Designing a nanobody against an Arm DNA-binding domain

The surface this nanobody covers has two parts: a helix face mixing hydrophobic and polar side chains, and a neighbouring stretch of strand and loop rich in basic residues. The target is an Arm DNA-binding domain-containing protein from Flavobacteriales, possibly just one domain of it.

Target sequence: MNKTFNLLFFIKKNKIRTNGTAPIYLRITIDGKAADIAAKRYIGPQKWDGKAHKALGNSQEARTLNVYLKTLEQQV

Starting nanobody: EVQLVESGGGLVQPGRSLTLSCAASGFTFTNYDMGWYRQAPGKQRELVAAIFEYGTYYADSVKGRFTISRDNAKNSIYLQMNSLRPEDTALYYCAAWGKYTDVDYWGQGTQVTVSS

Computed backbone of the complex, before any changes:
């Protein structure tokens, strides 16, 4: 019996705060059923790579955020 | 006013140990994840260790030698650095990352020099 299991970070652009940042969520999908958990981090949409599902670029801020997201992913 | 104050740096011989401390004030400590960066001359600043709400991170170069810890009662974090090597020589910074804001804080740094 095979089950599918996927993890995906995304931003919720409909929840952008007044400072222009959007919250990051982790989507957990098991056999096509999804649940979202808050990652408790925010990022400007222009700094988010929607295709790679991580922060864009190699700045210290981007690298640290991507480490944080990977660490959270590993706890699921 | 927010302050992150590092201490415990110094000159030590290879193979020895140091403990760094960072005392925080001016913000609600438990609303922040905490960690340590370092920067050697001519190199990019790198994340060394972090205590996140859901897990702990160590850079590959320090795993098994360094241990980060957090004391919420003292508004402090610590970095125990064992088996120090010359390549650990750097300015070490305390950092705080907001869980409910996008505002981050940095300390001024404490120098660690590992040399024979």
């Amino acid at each position: 019996m095979n089950k599918t299991f996927n993890l995906l970070f995304f931003i919720k652009k409909n929840k952008i705060r007044t400072n222009g940042t959007a919250p990051i969520y982790l989507r957990i999908t098991i056999d096509g059923k999804a649940a979202d958990i808050a990652a408790k981090r925010y990022i400007g949409p222009q700094k988010w790579d929607g295709k790679a599902h991580k922060a864009l670029g190699n700045s210290q801020e981007a690298r640290t955020l991507n480490v944080y997201l990977k660490t959270l992913e590993q706890q699921v | 006013e927010v302050q992150l104050v590092e201490s415990g740096g110094g000159l030590v011989q290879p193979g020895r140990s140091l403990t760094l401390s960072c005392a925080a004030s001016g913000f609600t400590f438990t609303n922040y994840d905490m960690g340590w960066y370092r920067q050697a001359p001519g190199k990019q600043r790198e994340l060394v260790a972090a205590i996140f709400e859901y897990g702990t991170y160590y850079a590959d170069s320090v795993k098994g030698r360094f241990t980060i810890s957090r004391d919420n009662a003292k508004n402090s974090i610590y970095l125990q650095m064992n088996s120090l090597r010359p390549e650990d020589t750097a300015l070490y910074y305390c950092a705080a990352w907001g869980k409910y804001t996008d505002v981050d804080y940095w300390g001024q740094g404490t120098q660690v020099t590992v040399s024979s």

All structures and binding effects here are inferred by computation, not observed. Numbering runs sequentially along each chain rather than by an antibody scheme.

Initially, the binder's CDR2 and framework cover the target helix from Gln60 to Gln75, while its CDRs reach target Arg17, Lys40 and Arg41. Each round mutates the reference, meaning the best design so far.

1. W97Y changes the CDR3 tryptophan resting on target Thr64. With it, the binder is predicted to hold the target less firmly. The tyrosine still meets Thr64, and CDR3 gains contact with target Tyr42 and Glu61. However, binder Asp102 loses its bonds to target Arg17 and Asn19, and binder Glu53 stops packing against target Lys40, so the cost may be indirect.

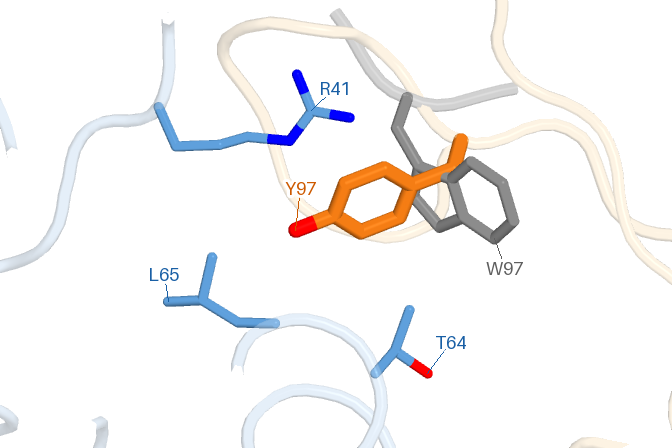
W97Y beside target Arg41, Thr64 and Leu65, with the old side chain gray, the new one orange and the target's residues blue. Only one of the repeated predictions is pictured each time, with dashes for its possible hydrogen bonds; the description keeps to bonds found in a majority of the models.

2. F52Y+Y54R alters two CDR2 rings lying on target Tyr68 and Thr71. Binder Tyr54 also reaches target Leu72 and Gln75 and hydrogen-bonds to the Tyr68 backbone. Swapping in the pair is expected to leave a much weaker binder. No reliable binding mode emerges. A charge probably suits this largely hydrophobic patch poorly, though the hydroxyl added at 52 could also matter.

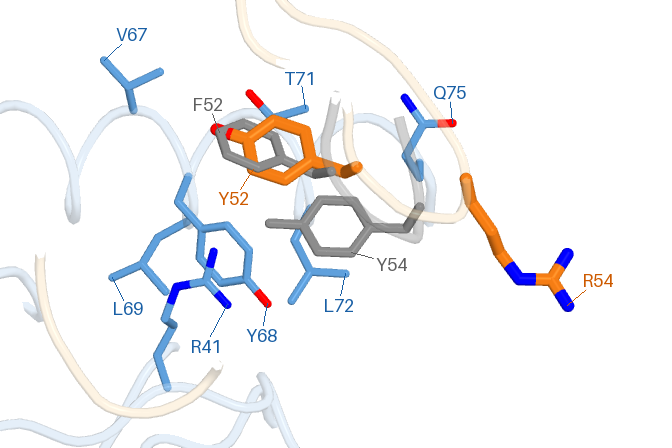
F52Y+Y54R overlaid on the earlier pose, near target Tyr68, Thr71, Leu72 and Gln75.

3. E53D+Y54K shortens the CDR2 acid paired with target Lys40 and replaces the ring on the helix. The mutations severely compromise predicted affinity. The model cannot place this variant with confidence, and either the shorter reach or the lost ring could be responsible.

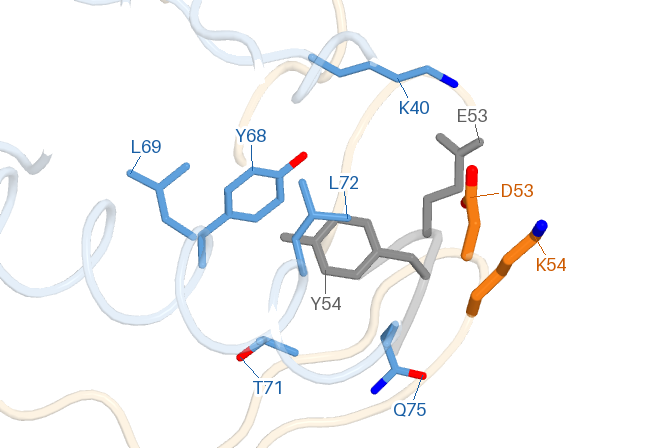
E53D+Y54K overlaid on the earlier pose, near target Lys40, Tyr68 and Leu72.

4. Y100R changes a CDR3 residue whose backbone hydrogen-bonds to target Arg17. With it, the modelled binder holds the target less firmly. Its placement is uncertain, but an arginine near target Arg17 and Lys40 plausibly meets repulsion.

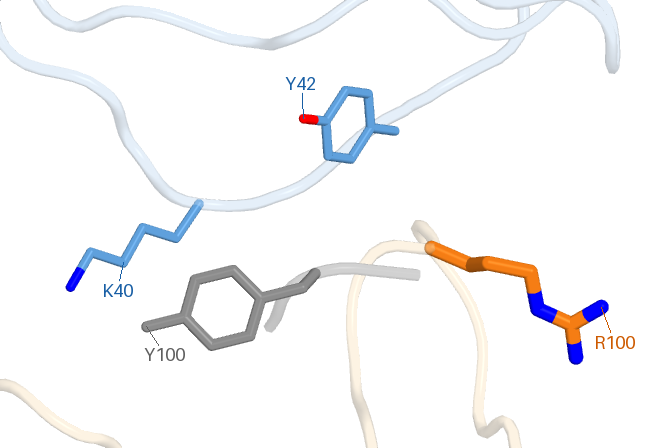
Y100R overlaid on the earlier pose, near target Lys40 and Tyr42.

5. D33S+Y57Q replaces the CDR1 aspartate salt-bridged to target Arg41 and the CDR2 tyrosine against target Val67. Swapping these in should leave a far weaker binder, by the prediction. There is no dependable structure to inspect. Giving up a charge pair and a hydrophobic contact could each be costly, and this round cannot separate them.

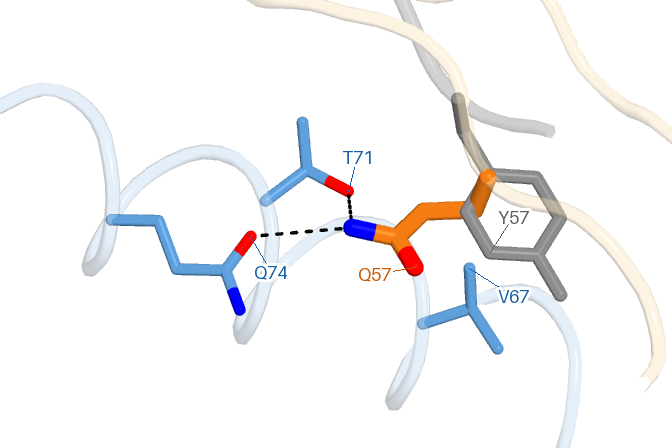
Y57Q beside target Val67, Thr71 and Gln74.

6. G55D+Y100L changes a CDR2 glycine that grazes target Thr71 and Gln75, plus the tyrosine whose backbone bonds to target Arg17. The pair sharply reduces computed affinity. No convincing complex forms in the model. The CDR2 turn may need glycine's flexibility, or leucine may be a poor substitute beside the polar target loop.

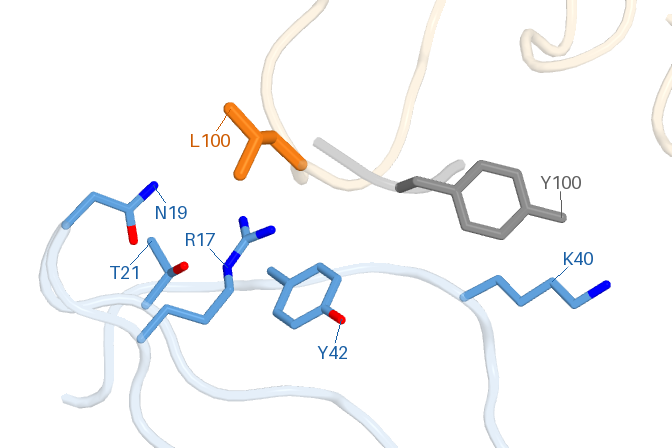
Y100L overlaid on the earlier pose, near target Arg17, Asn19, Thr21 and Tyr42.

7. Y54K+K99R replaces the ring on the target helix and a CDR3 lysine that only brushes target Lys40, Arg41 and Tyr42. With both, the binder is predicted to hold on far less firmly. Its position is unresolved. Lysine at 54 is shared with round 3, making it the likelier culprit.

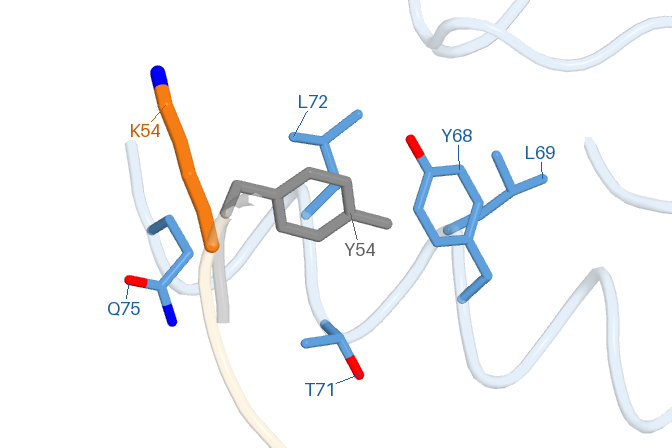
Y54K beside target Tyr68, Thr71, Leu72 and Gln75.

8. E53Y+Y54F removes the acid that pairs with target Lys40 and the hydroxyl that bonds to the backbone of target Tyr68. Swapping in these rings is expected to give a stronger binder, which becomes the reference. Binder Tyr53 lies against Lys40, binder Phe54 keeps the helix packing, and framework Gln44 gains a hydrogen bond to target Arg63. Aromatic packing seems to be worth more here than the polar bonds given up.

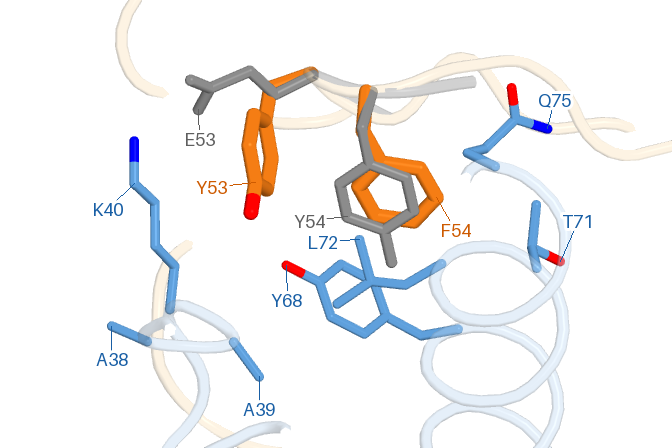
E53Y+Y54F beside target Lys40, Tyr68, Thr71, Leu72 and Gln75.

9. T101S trims a methyl group from a CDR3 residue with no consistent target contact. The mutation boosts predicted affinity and is carried forward. Ser101 makes a backbone-to-backbone hydrogen bond with target Tyr42, nestles against target Ile43, Glu61 and Leu65, and hydrogen-bonds to Glu61. The smaller residue probably lets the loop settle closer, although binder Lys99 now sits near the like charge of target Arg17.

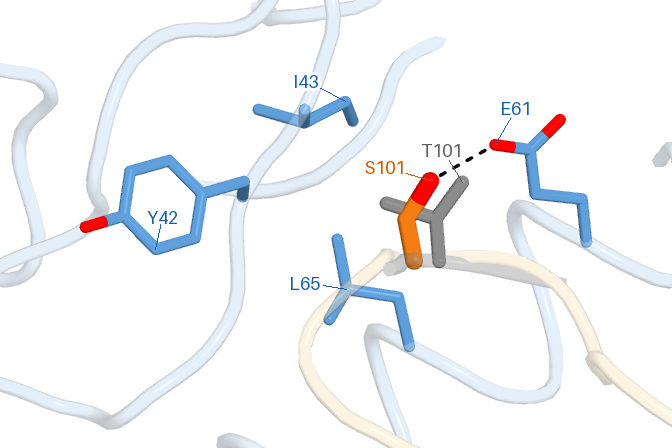
T101S beside target Tyr42, Ile43, Glu61 and Leu65.

10. Y53E returns the tyrosine lying on target Lys40 to glutamate. With this reversal, the modelled binder grips less firmly than the reference. The salt bridge to Lys40 comes back, yet a ring along the lysine's hydrocarbon stem apparently does more, perhaps because exposed charge pairs compete with water. This isolates a benefit from Tyr53.

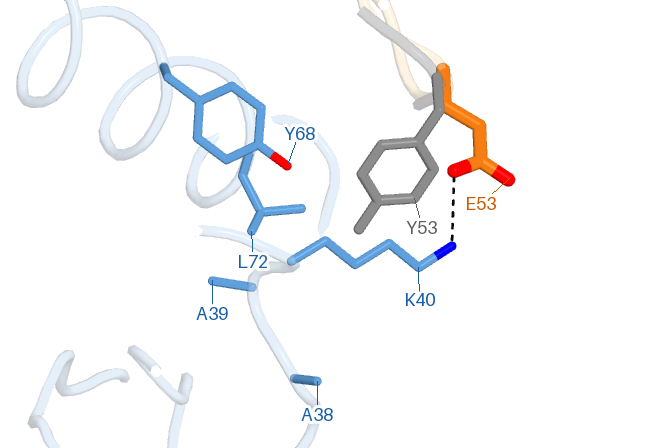
Y53E beside target Ala38, Ala39, Lys40 and Tyr68.

11. F54L+K99L changes the ring spanning target Tyr68, Thr71, Leu72 and Gln75, and the lysine that now touches target Arg17 and pairs backbones with target Tyr42. Swapping in both leucines is predicted to leave a much weaker binder. Leu54 keeps only Leu72 and Gln75, while Leu99 shifts to target Lys40. Binder Gly98 and Tyr100 lose hydrogen bonds, though binder Asp102 gains one. Reduced helix coverage and a displaced CDR3 could both contribute.

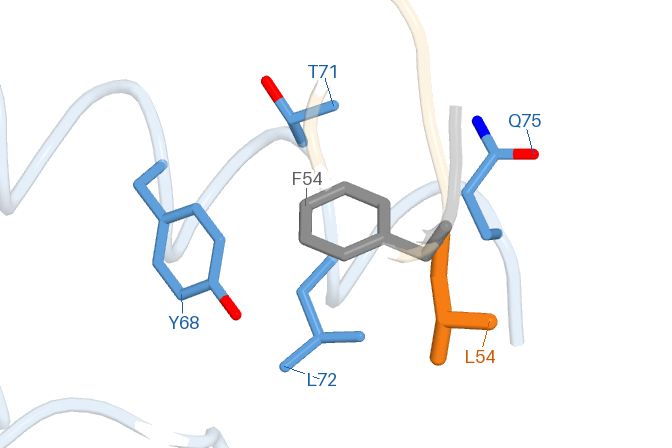
F54L beside target Tyr68, Thr71, Leu72 and Gln75.

12. F52I+F54T replaces both phenylalanines over target Tyr68 and Thr71 with smaller, beta-branched residues. The mutations badly compromise computed affinity. No trustworthy arrangement is found, and presumably these side chains cannot supply the broad, flat surface of the rings.

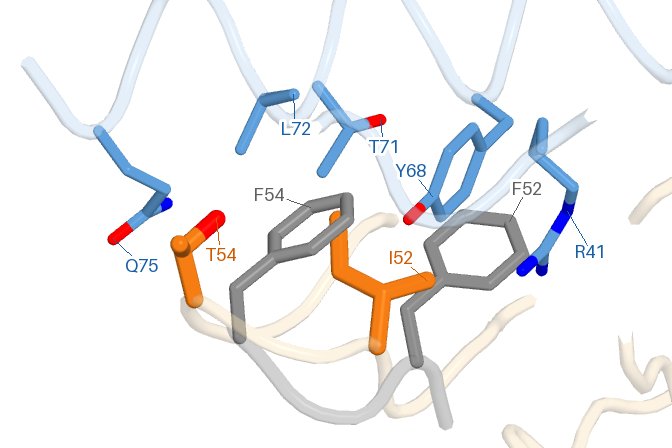
F52I+F54T beside target Arg41, Tyr68, Thr71 and Leu72.

13. D33Q puts a longer, neutral amide in place of the acid bridging to target Arg41. With this mutation alone, the binder is expected to hold the target far less firmly. Gln33 merely skims target Arg41 and Tyr68, and binder Ser101 loses contact with target Ile43. Unlike the salt bridge at 53, this one appears to be an anchor, which also fits round 5.

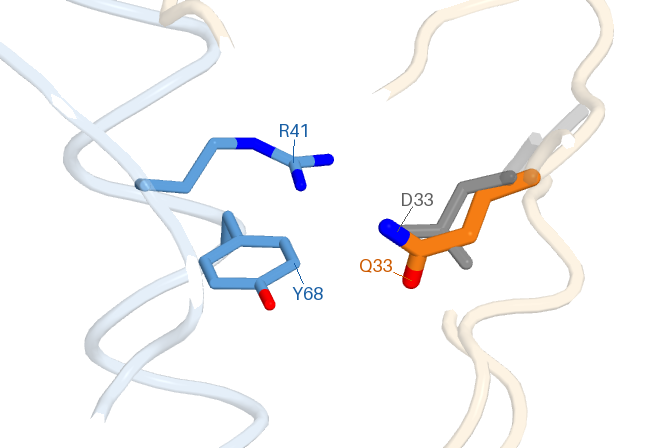
D33Q beside target Arg41 and Tyr68.

14. F52Y+F54H makes both rings over target Tyr68 and Thr71 more polar. Swapping them in leaves a far weaker binder in the prediction. The model settles on no clear pose, but the result suggests that this patch needs hydrophobicity as well as ring shape.

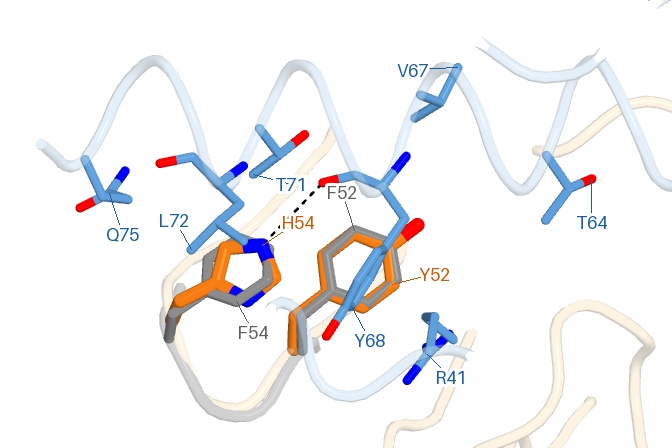
F52Y+F54H beside target Val67, Tyr68, Thr71 and Leu72.

15. S101K lengthens the serine tucked against target Tyr42, Ile43, Glu61 and Leu65. The mutation lowers predicted affinity. Lys101 finds no lasting contact, even with acidic Glu61, and binder Gly98 and Lys99 lose their backbone hydrogen bonds to target Arg41 and Tyr42. Its bulk likely lifts the loop away.

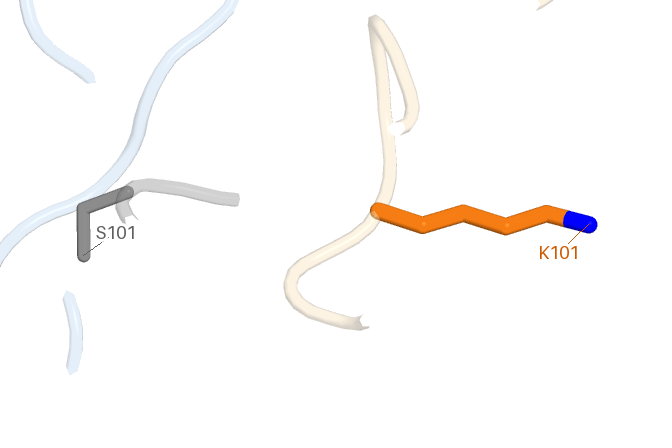
S101K with the earlier binder overlaid on the new pose, and no target residue near enough to draw.

16. W97I+K99L replaces the tryptophan now against target Arg41 and Thr64, and the lysine beside target Arg17 and Tyr42. With these, the binder is predicted to hold the target more firmly, and it becomes the reference. Leu99 keeps the packing and backbone bond with Tyr42 without putting a positive charge near Arg17. Ile97 makes only glancing contact, binder Ser101 loses its Tyr42 bond and Ile43 contact, and binder Arg45 leaves target Gln60. Relief of repulsion may outweigh those losses, but neither mutation is tested alone.

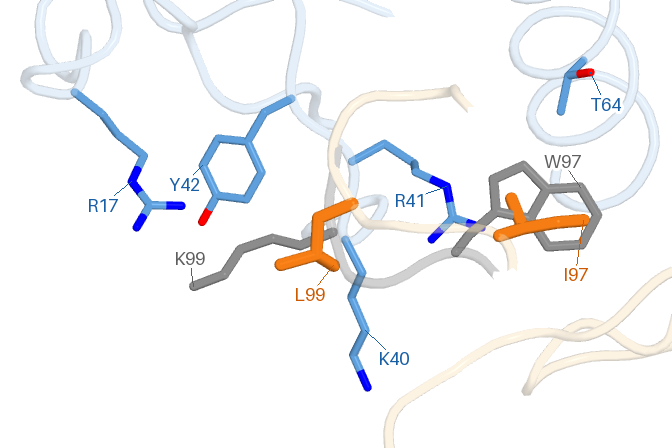
W97I+K99L beside target Arg17, Arg41, Tyr42 and Thr64.

17. F54G+Y57W removes the ring spanning target Tyr68 to Gln75 and enlarges the one on target Val67. Swapping in this pair is expected to leave a much weaker binder. Trp57 still meets Val67, but Gly54 hardly reaches the helix, and binder Arg45 loses its bond to target Arg63. New contacts from binder Tyr53 to target Leu72 and binder Ile97 to target Thr64 apparently cannot replace the missing ring.

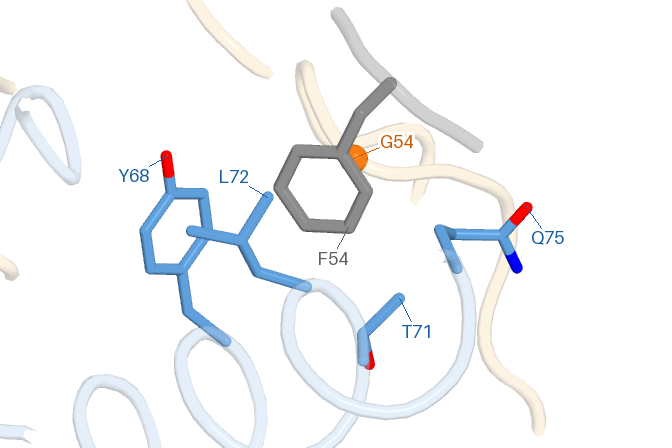
F54G beside target Tyr68, Thr71, Leu72 and Gln75.

The best design overall is the one from round 16, carrying E53Y+Y54F+W97I+K99L+T101S. It is predicted to bind far better than the starting nanobody, with moderate confidence in the modelled interface.

Final sequence: EVQLVESGGGLVQPGRSLTLSCAASGFTFTNYDMGWYRQAPGKQRELVAAIFYFGTYYADSVKGRFTISRDNAKNSIYLQMNSLRPEDTALYYCAAIGLYSDVDYWGQGTQVTVSS

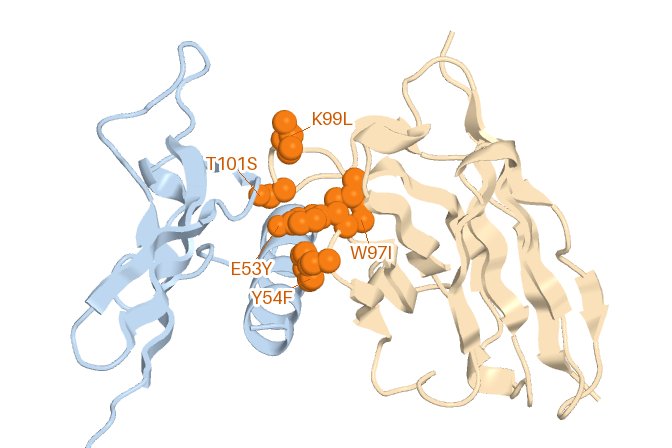
The final complex, with the target pale blue, the binder pale orange and side chains that differ from the start as orange spheres.

So what does this target want? On its helix, the predictions favor hydrophobic aromatic rings: binder Phe52 and Phe54 together cover target Val67, Tyr68, Thr71, Leu72 and Gln75, with binder Tyr57 alongside. Framework Tyr37, Gln44, Arg45 and Trp106 contact the helix around target Gln60, Arg63 and Thr64, though their importance is untested.

On the basic surface, they favor an acid at binder position 33 for target Arg41, but a tyrosine at 53 for target Lys40. In CDR3, they favor a small serine at 101 and keeping Tyr100, which ends up hydrogen-bonded to target Arg17 and Asn19 and resting on target Thr21 and Tyr42. Binder Ile97 and Leu99 are supported as a pair.

The predictions argue against neutralizing binder Asp33, putting arginine at 100 or placing a long side chain at 101. They also disfavor charged, smaller or non-aromatic replacements at 52 and 54, although that evidence comes entirely from paired mutations.